The target was an acylphosphatase from Pseudomonadota, a small enzyme that hydrolyses acyl phosphates. The site lay across a helix, a neighbouring strand and several loops, and the binder was an antibody Fv.

Target sequence: MDSNSNAQARVARLIRVRGLVQGVGFRAACMRHARGLGIVGWVRNRSDGSVEALLLGAPELLDRMCAWLQGGVAGARVTGVEVEPAPLPDPAPSGFEMLPTR

Starting heavy and light chains: VH: QVQLVQSGAEVKKPGASVKVSCKASGYTFSFRMLNWVRQAPGQGLEWMGWIIPAVGKTNYAQKVQGRVTMTADTSTSTAYMDLRSLRSDDTAVYYCARDPLLSSLSSSSQEEVWGQGTTVTVSS VL: DIVMTQTPLSLSVTPGQPASISCKSSQSLDDGNGNSFLYWYLQKPGQPPQLLIYEASNRASGVPDRFSGSGSGTDFTLKISRVEAEDVGIYYCMQRVVIDDTFGQGTKVEIK

A model of the two together, with the target as the first chain:
Amino acid sequence: MDSNSNAQARVARLIRVRGLVQGVGFRAACMRHARGLGIVGWVRNRSDGSVEALLLGAPELLDRMCAWLQGGVAGARVTGVEVEPAPLPDPAPSGFEMLPTR
Amino acid sequence: QVQLVQSGAEVKKPGASVKVSCKASGYTFSFRMLNWVRQAPGQGLEWMGWIIPAVGKTNYAQKVQGRVTMTADTSTSTAYMDLRSLRSDDTAVYYCARDPLLSSLSSSSQEEVWGQGTTVTVSS
Amino acid sequence: DIVMTQTPLSLSVTPGQPASISCKSSQSLDDGNGNSFLYWYLQKPGQPPQLLIYEASNRASGVPDRFSGSGSGTDFTLKISRVEAEDVGIYYCMQRVVIDDTFGQGTKVEIK
């Protein structure tokens, strides 16, 4: 049943957000918005000043999430959102978390 | 090819409104931020605001806050900039431009693309 | 708002010679991680602006390597190593640090 339904249209995408995106509450806002859409995965700061995220969900929801990242976080100034396909992690995350800086 | 095609020139009287359209093709319109920038005759560029079509989120330059509304119709891939209470100093060429700038990871989707411009003349 | 000041406002350059344009901002454009949110645009006669340099020093796609950007903090420079006839137009710097993007006044580059 679920193998041939729209619920299995879940994909993973690795996202890099560039700009003035650290120290402005970006990760917390990202986590809240992702959870509101039912997206699971994680978000973290990178040492180069960018924010990195793994997003798992239906492709349409991930597209809306990435569109939102361009300007949805007050206080941030996003200059780029890079999106790449990613393998589905095993085990899949059950929620959305903040990870330590890499 | 990625294109932004704008509506034609407009002549308006002070106090009127103008609505400039910007039709996108060659990319997924809904998911990319679109900026509006104007240029008065013989003058530099002035940013007016942006819209994210899929979510309808906007941000307007302080100078035009309260007089501008930016909207998008995702079914026609068309953005609109409505400027009200026109004054002679609103005479300008108005551009839409696809944003943002990107890193090396996705070079082709990173191009900034500008519309051809729409001349709005405000005179009595 | 961040005020962006360009100098000079006009350049007349012999073909093949270098050109240099300065842009100074009223506040730092840096993020503390080595990034500067300063952008250079060229507007050729009768055309919309086109991006040349993003984040102070990175050439946009298709921009010749004779264009280079440098600087950090509040002081930035665009250099054209050998000016060609196609480089004629008005050069603008722009910042994306605060909500309201702002442009410099422009620098007109002419051949002569």

Residues are numbered sequentially along each chain, not by an antibody scheme. Every structure and binding outcome here was computed rather than measured.

In the starting model, heavy CDR-H1 and CDR-H2 rested on the target's helix around Ala67 and Gln70. The light chain covered target Leu20, Asp48 and Thr79, and light Asp101 formed a salt bridge with target Arg77.

## Candidate 1

Next to the starting design, heavy F31N + heavy S103T + light V97Y was predicted to bind far worse. Heavy Phe31 had packed against target Asp63 and Ala67, and light Val97 against target Leu20. The variant could not be placed reliably, so the cause was unclear and it was dropped.

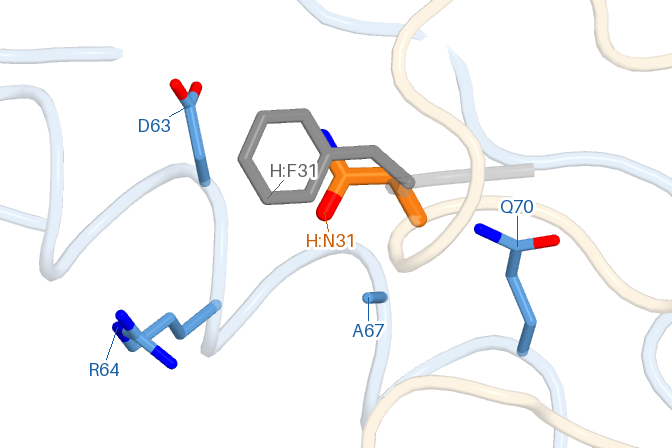
Heavy F31N by target Asp63, Arg64, Ala67 and Gln70, with the old side chain gray, the new one orange and the target blue. Dashes in these pictures mark polar contacts in a single prediction; the text follows the consensus of the predictions, so the two can differ.

## Candidate 2

For heavy M33L + heavy S103G, predicted binding was lower than at the start. Heavy Leu33 kept methionine's packing and backbone hydrogen bond with target Gln70, while position 103 in CDR-H3 still only grazed the strand. The contacts did not explain the decline, and neither mutation was kept.

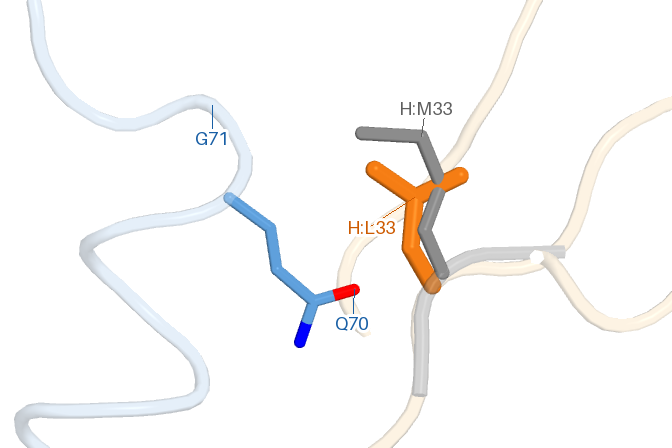
Heavy M33L by target Gln70 and Gly71.

## Candidate 3

With heavy D99A + heavy P100H + light N35R + light R96D, predicted binding fell far below the starting level. Light Asn35 had hydrogen-bonded to the backbone of target Asp48, and light Arg96 had lain against the like-charged target Arg77. Aspartate there looked complementary, but no dependable model emerged to show its effect, and the set was discarded.

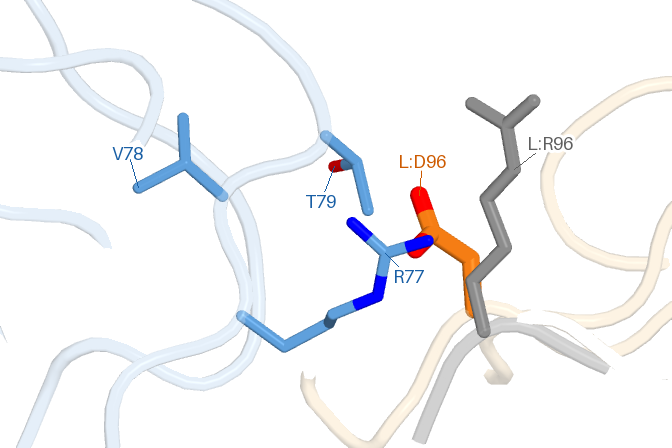
Light R96D, laid onto the earlier pose, by target Arg77, Val78 and Thr79.

## Candidate 4

Compared with the start, heavy R32H + heavy S103K was predicted to bind far better, and it became the best design so far. Heavy Ser103 had only brushed target Glu82, whereas Lys103 formed backbone-to-backbone hydrogen bonds with target Val81 and Val83. Heavy Leu101 also paired with Val81, and heavy Leu102 settled against target Cys66 and Gln70.

CDR-H3 thus ran along the target strand much as in a β-sheet, which probably outweighed the lost bond from light Asn35 to target Asp48. Heavy position 32 stayed peripheral, though neither mutation was tested alone.

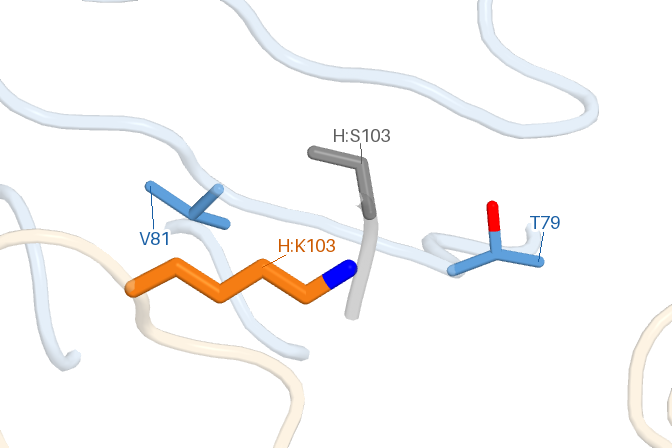
Heavy S103K by target Thr79 and Val81, with the old binder laid onto the new pose.

## Candidate 5

For heavy F31L + heavy V55I + light R96K, predicted binding was higher than for candidate 4, and all three were carried forward. Heavy Ile55 packed against target Trp68, which the shorter valine had scarcely reached. Heavy Leu31 gave up target Ala67 but held Asp63 and Gln70. Light Lys96 still touched target Arg77, without the former backbone bond or close approach of like charges. Added hydrophobic contact and eased repulsion may both have helped.

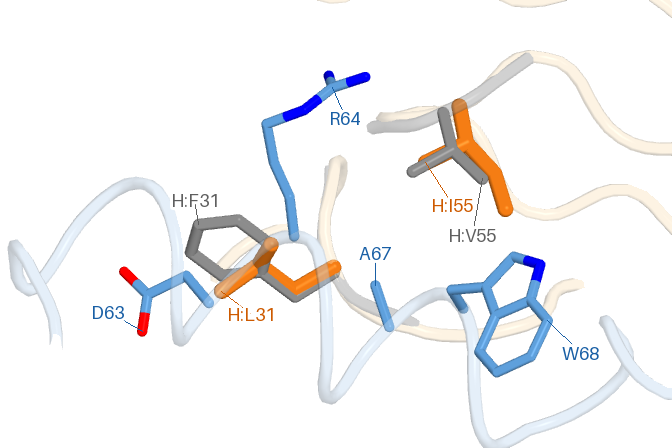
Heavy F31L + heavy V55I by target Asp63, Arg64, Ala67 and Trp68.

## Candidate 6

With heavy L31G + heavy L102N + heavy S104F, predicted binding dropped steeply, so candidate 5 stayed. Heavy Leu102 had nestled among target Cys66, Gln70 and Val81, where the polar asparagine made no lasting contact. Heavy Gly31 lost the packing against target Asp63, and heavy Lys103 lost its strand pairing. New contact between heavy Phe104 and target Val83 apparently could not compensate.

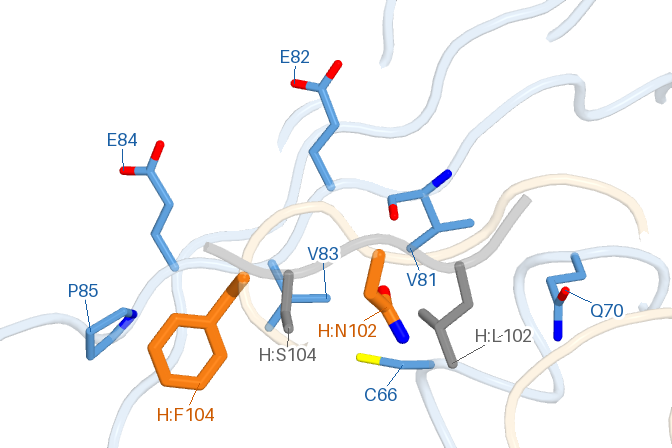
Heavy L102N + heavy S104F by target Cys66, Gln70 and Val81 through Pro85.

## Candidate 7

Next to candidate 5, heavy A54N + heavy L102F + light N33M was predicted to bind worse and was set aside. Heavy Asn54 touched target Arg64 and Ala67 but lost the backbone bond to Arg64. Heavy Phe102 traded target Cys66 for Val83, perhaps fitting less well than leucine. Light Met33 added target Gly49 to its Asp48 contact.

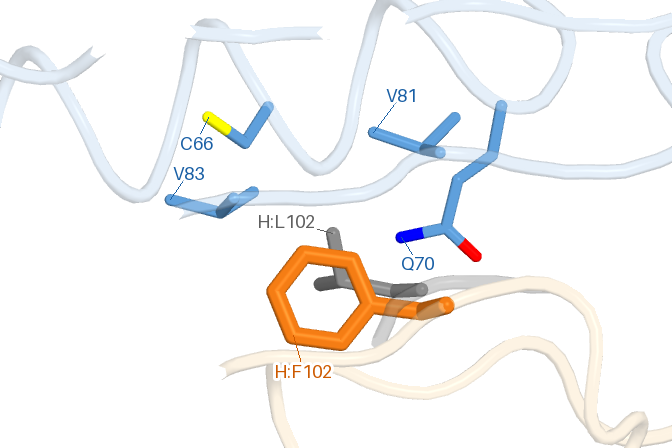
Heavy L102F by target Cys66, Gln70, Val81 and Val83.

## Candidate 8

For heavy I52V + heavy I55V + heavy L102D, predicted binding was far lower, leaving candidate 5 in place. The valines shortened side chains that had touched target Ala67, Gln70 and Trp68, and aspartate put a charge where leucine had met a largely nonpolar patch. Either could have hurt, but the model was too uncertain to tell.

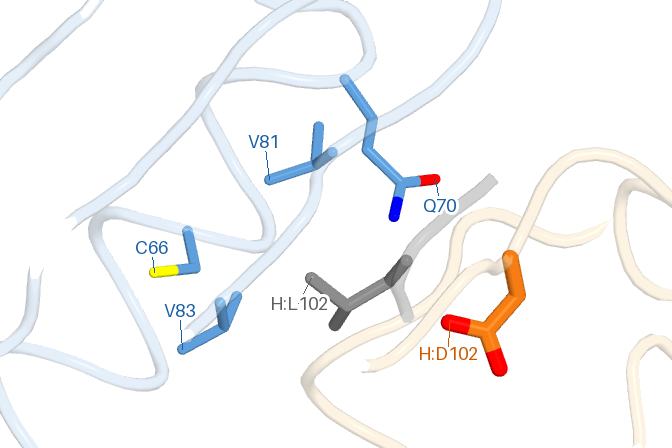
Heavy L102D by target Cys66, Gln70, Val81 and Val83.

## Candidate 9

With heavy I52N + heavy K57E + heavy L101F + heavy S104Y, predicted binding went down sharply from candidate 5. The set altered heavy Ile52 on the helix, heavy Lys57 over target Gly71 and Gly72, and heavy Leu101 at the strand. Without a trustworthy pose no single cause stood out, and none was kept.

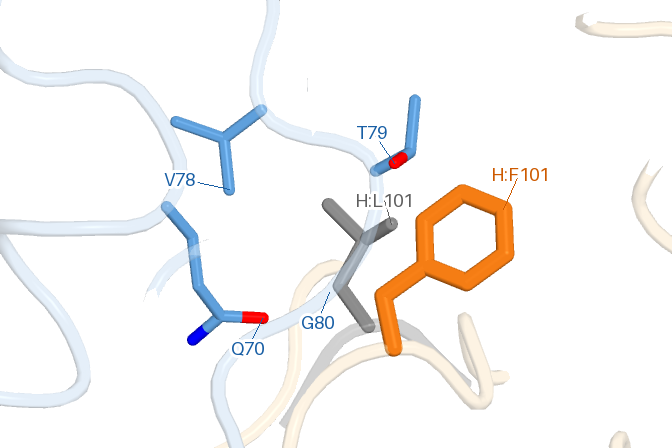
Heavy L101F by target Gln70, Val78, Thr79 and Gly80.

## Candidate 10

Against candidate 5, heavy L101V + heavy K103R + heavy L105P + light I99L was predicted to bind about equally well and was not adopted. Heavy Val101 and Arg103 preserved the strand pairing, and the arginine added a salt bridge to target Glu82 and a bond to the Thr79 backbone. Heavy Pro105 spread over target Glu82 to Glu84, while light Leu99 stayed marginal. Extra contacts brought no clear gain, perhaps because exposed polar groups are already well satisfied by water.

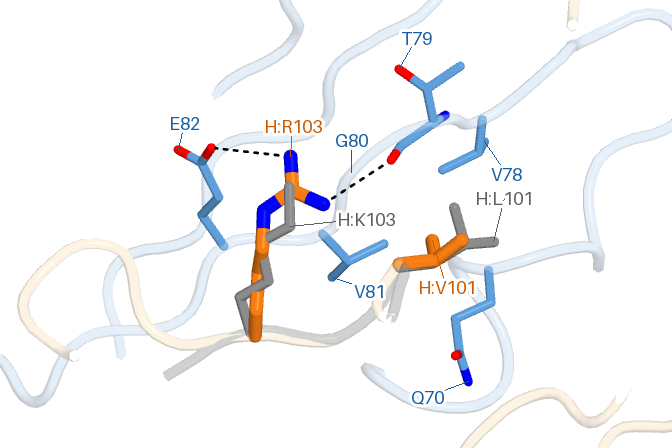
Heavy L101V + heavy K103R by target Gln70 and Val78 through Glu82.

## Candidate 11

For heavy L102T + light V97R, predicted binding was far below candidate 5, and both were dropped. Heavy Thr102 only skimmed the patch that leucine had filled, suggesting it was too small or polar. Light Arg97 kept valine's contact with target Leu20 but brought a charge to it, and neighbouring light Val98 lost its backbone bond to target Arg77.

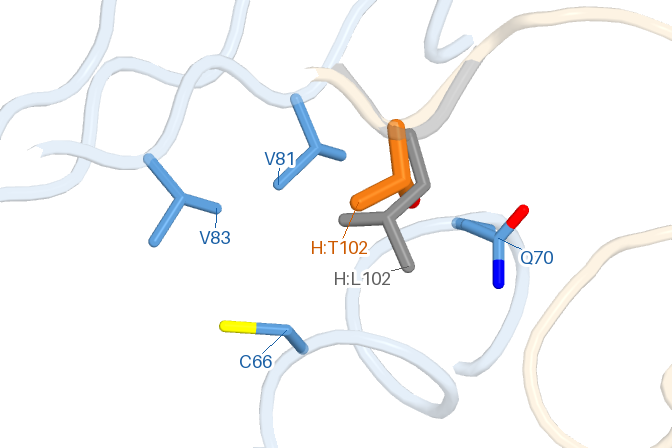
Heavy L102T by target Cys66, Gln70, Val81 and Val83.

## Candidate 12

With heavy A54L + heavy L101T + heavy L105P + light N33Y, predicted binding went up, and this replaced candidate 5 as the best design so far. Heavy Leu54 kept the backbone bond to target Arg64 and added packing across Asp63, Arg64 and Ala67. Light Tyr33 hydrogen-bonded to target Gln22 and covered Ser47 to Gly49, where asparagine had touched only Asp48.

Heavy Thr101 stayed paired with target Val81 while moving from Gln70 toward Val78 and Gly80, and heavy Pro105 shifted from target Glu84 to Pro85. Wider coverage plausibly outweighed heavy Leu102 leaving target Cys66, but no mutation could be credited alone.

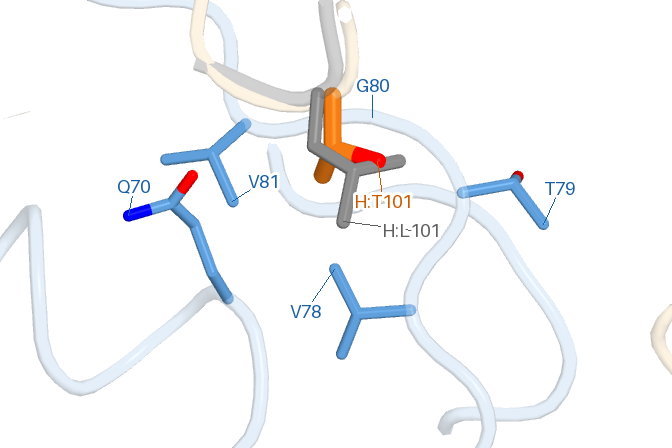
Heavy L101T by target Gln70 and Val78 through Val81.

## Candidate 13

Next to candidate 12, heavy L54A + heavy T101L + light K96R + light V97G was predicted to bind far worse and was discarded. Heavy Ala54 nearly lost the helix, and heavy Leu101 lacked the backbone bond to target Val81. Light Arg96 moved from target Arg77 to Thr79, and light Gly97 left target Leu20. The first three restored residues tolerated earlier, so the glycine may have contributed.

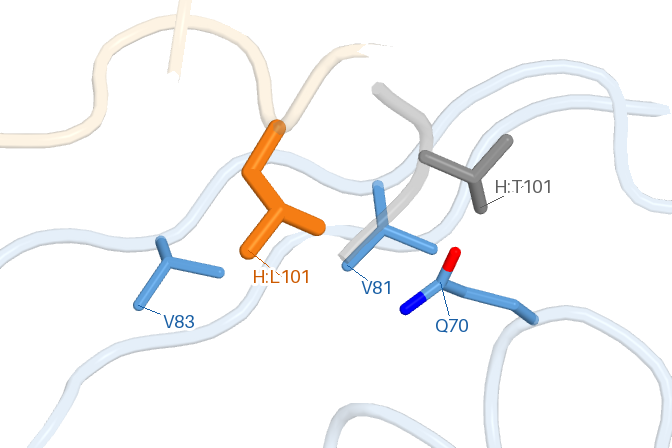
Heavy T101L by target Gln70, Val81 and Val83, with the old binder laid onto the new pose.

## Candidate 14

For heavy S104G + light F37Y, predicted binding was about steady, and candidate 12 remained. Light Tyr37 covered target Gly19, Leu20 and Thr79 as phenylalanine had, its hydroxyl adding no bond to the target. Heavy position 104 still hardly met target Val83.

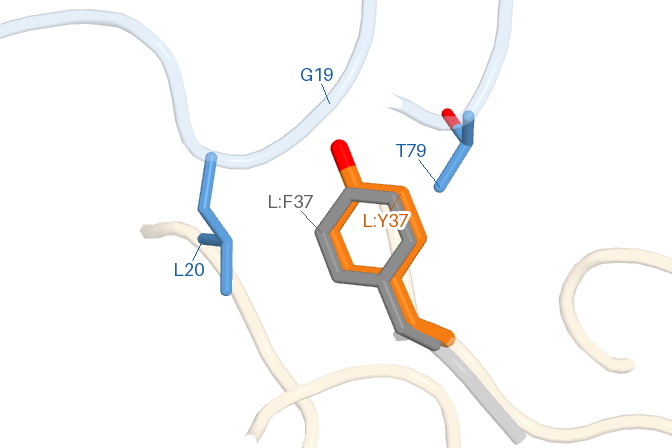
Light F37Y by target Gly19, Leu20 and Thr79.

## Candidate 15

With heavy I52F + heavy P105L + light Y33W, predicted binding slipped below candidate 12, and none was retained. Light Trp33 lost tyrosine's hydrogen bond to target Gln22. Heavy Phe52 reached target Trp68 and Gln70, but its bulk may have displaced neighbours: heavy Met33 lost its bond to Gln70, and heavy Trp50 left target Gly71. A new backbone bond from heavy Leu105 to target Val83 did not appear to offset this.

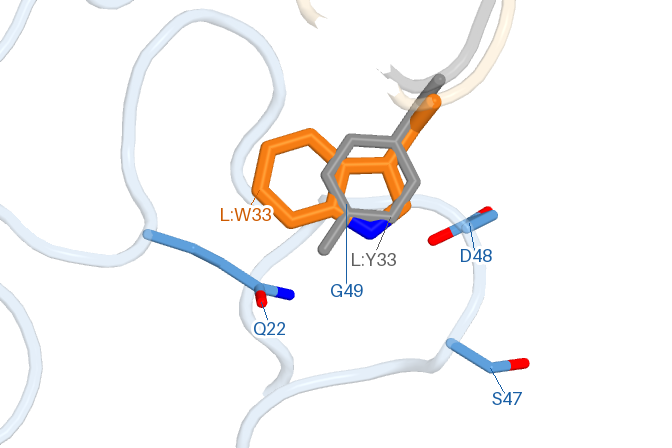
Light Y33W by target Gln22, Ser47, Asp48 and Gly49.

## Candidate 16

Compared with candidate 12, light V97L + light V98Q was predicted to bind about as well and was not taken forward. Light Leu97 touched target Leu20 more loosely than valine, while light Lys96 gained a backbone bond to target Arg77. Light Gln98 kept its own bond to Arg77, which used the backbone and so presumably depended little on the side chain.

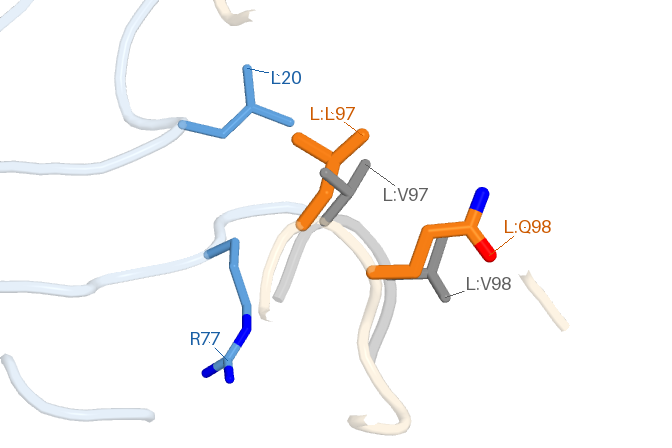
Light V97L + light V98Q by target Leu20 and Arg77.

## Candidate 17

For heavy L31F + heavy I52V + light Y33E, predicted binding was far lower than for candidate 12. Heavy Val52 shortened a side chain resting on target Ala67, and heavy Phe31 restored the starting residue. Light Glu33 replaced the ring beside target Asp48 with a like charge. Repulsion was plausible, but no reliable pose was found to support it.

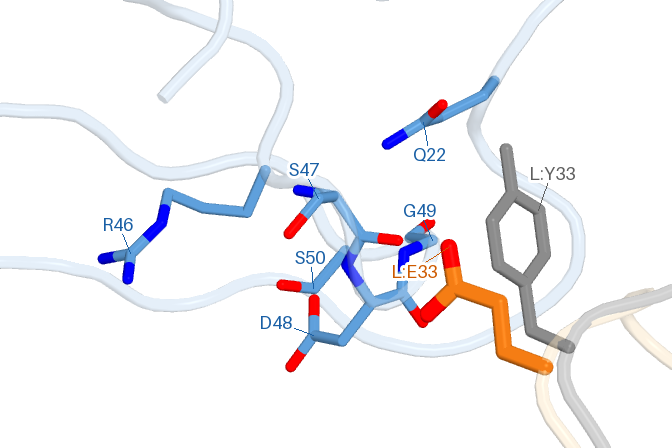
Light Y33E, laid onto the earlier pose, by target Gln22 and Arg46 through Ser50.

## What the predictions favored

Candidate 12 was the best design overall, with a confidently modelled interface and far better predicted binding than the start. It carried heavy F31L + R32H + A54L + V55I + L101T + S103K + L105P and light N33Y + R96K.

Final heavy and light chains: VH: QVQLVQSGAEVKKPGASVKVSCKASGYTFSLHMLNWVRQAPGQGLEWMGWIIPLIGKTNYAQKVQGRVTMTADTSTSTAYMDLRSLRSDDTAVYYCARDPTLKSPSSSSQEEVWGQGTTVTVSS VL: DIVMTQTPLSLSVTPGQPASISCKSSQSLDDGYGNSFLYWYLQKPGQPPQLLIYEASNRASGVPDRFSGSGSGTDFTLKISRVEAEDVGIYYCMQKVVIDDTFGQGTKVEIK

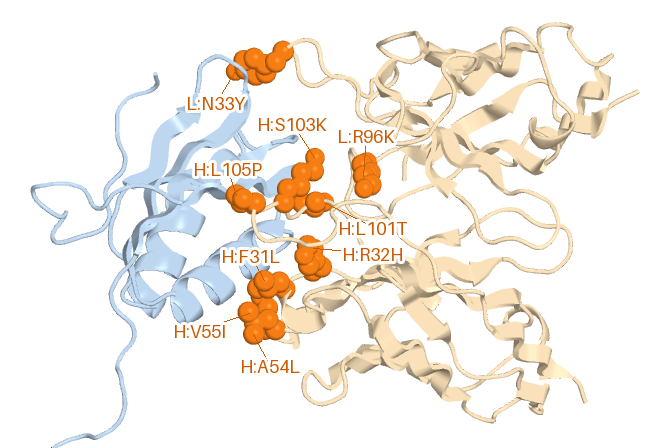
The final complex, with the target pale blue, the binder pale orange and the mutated side chains as orange spheres.

The predictions favored a CDR-H3 paired backbone to backbone with target Val81 and Val83. Threonine, valine or leucine could serve at heavy 101, and lysine or arginine at heavy 103, with leucine between them against target Gln70 and Val81. On the helix, they favored aliphatic side chains at heavy 31, 52, 54 and 55, with Met33 at target Gln70. On the light chain, they favored Tyr33 reaching target Gln22, an aromatic ring at 37 and a modest hydrophobic residue at 97 near target Leu20. Light Asp101 at target Arg77 and light Glu55 at target Thr79 persisted but were never varied.

The models argued against polar, charged or aromatic replacements for heavy Leu102, any tested replacement for heavy Ile52, an acid at light 33, and glycine, arginine or tyrosine at light 97. Each came with other mutations, so these warnings were inferences from combinations.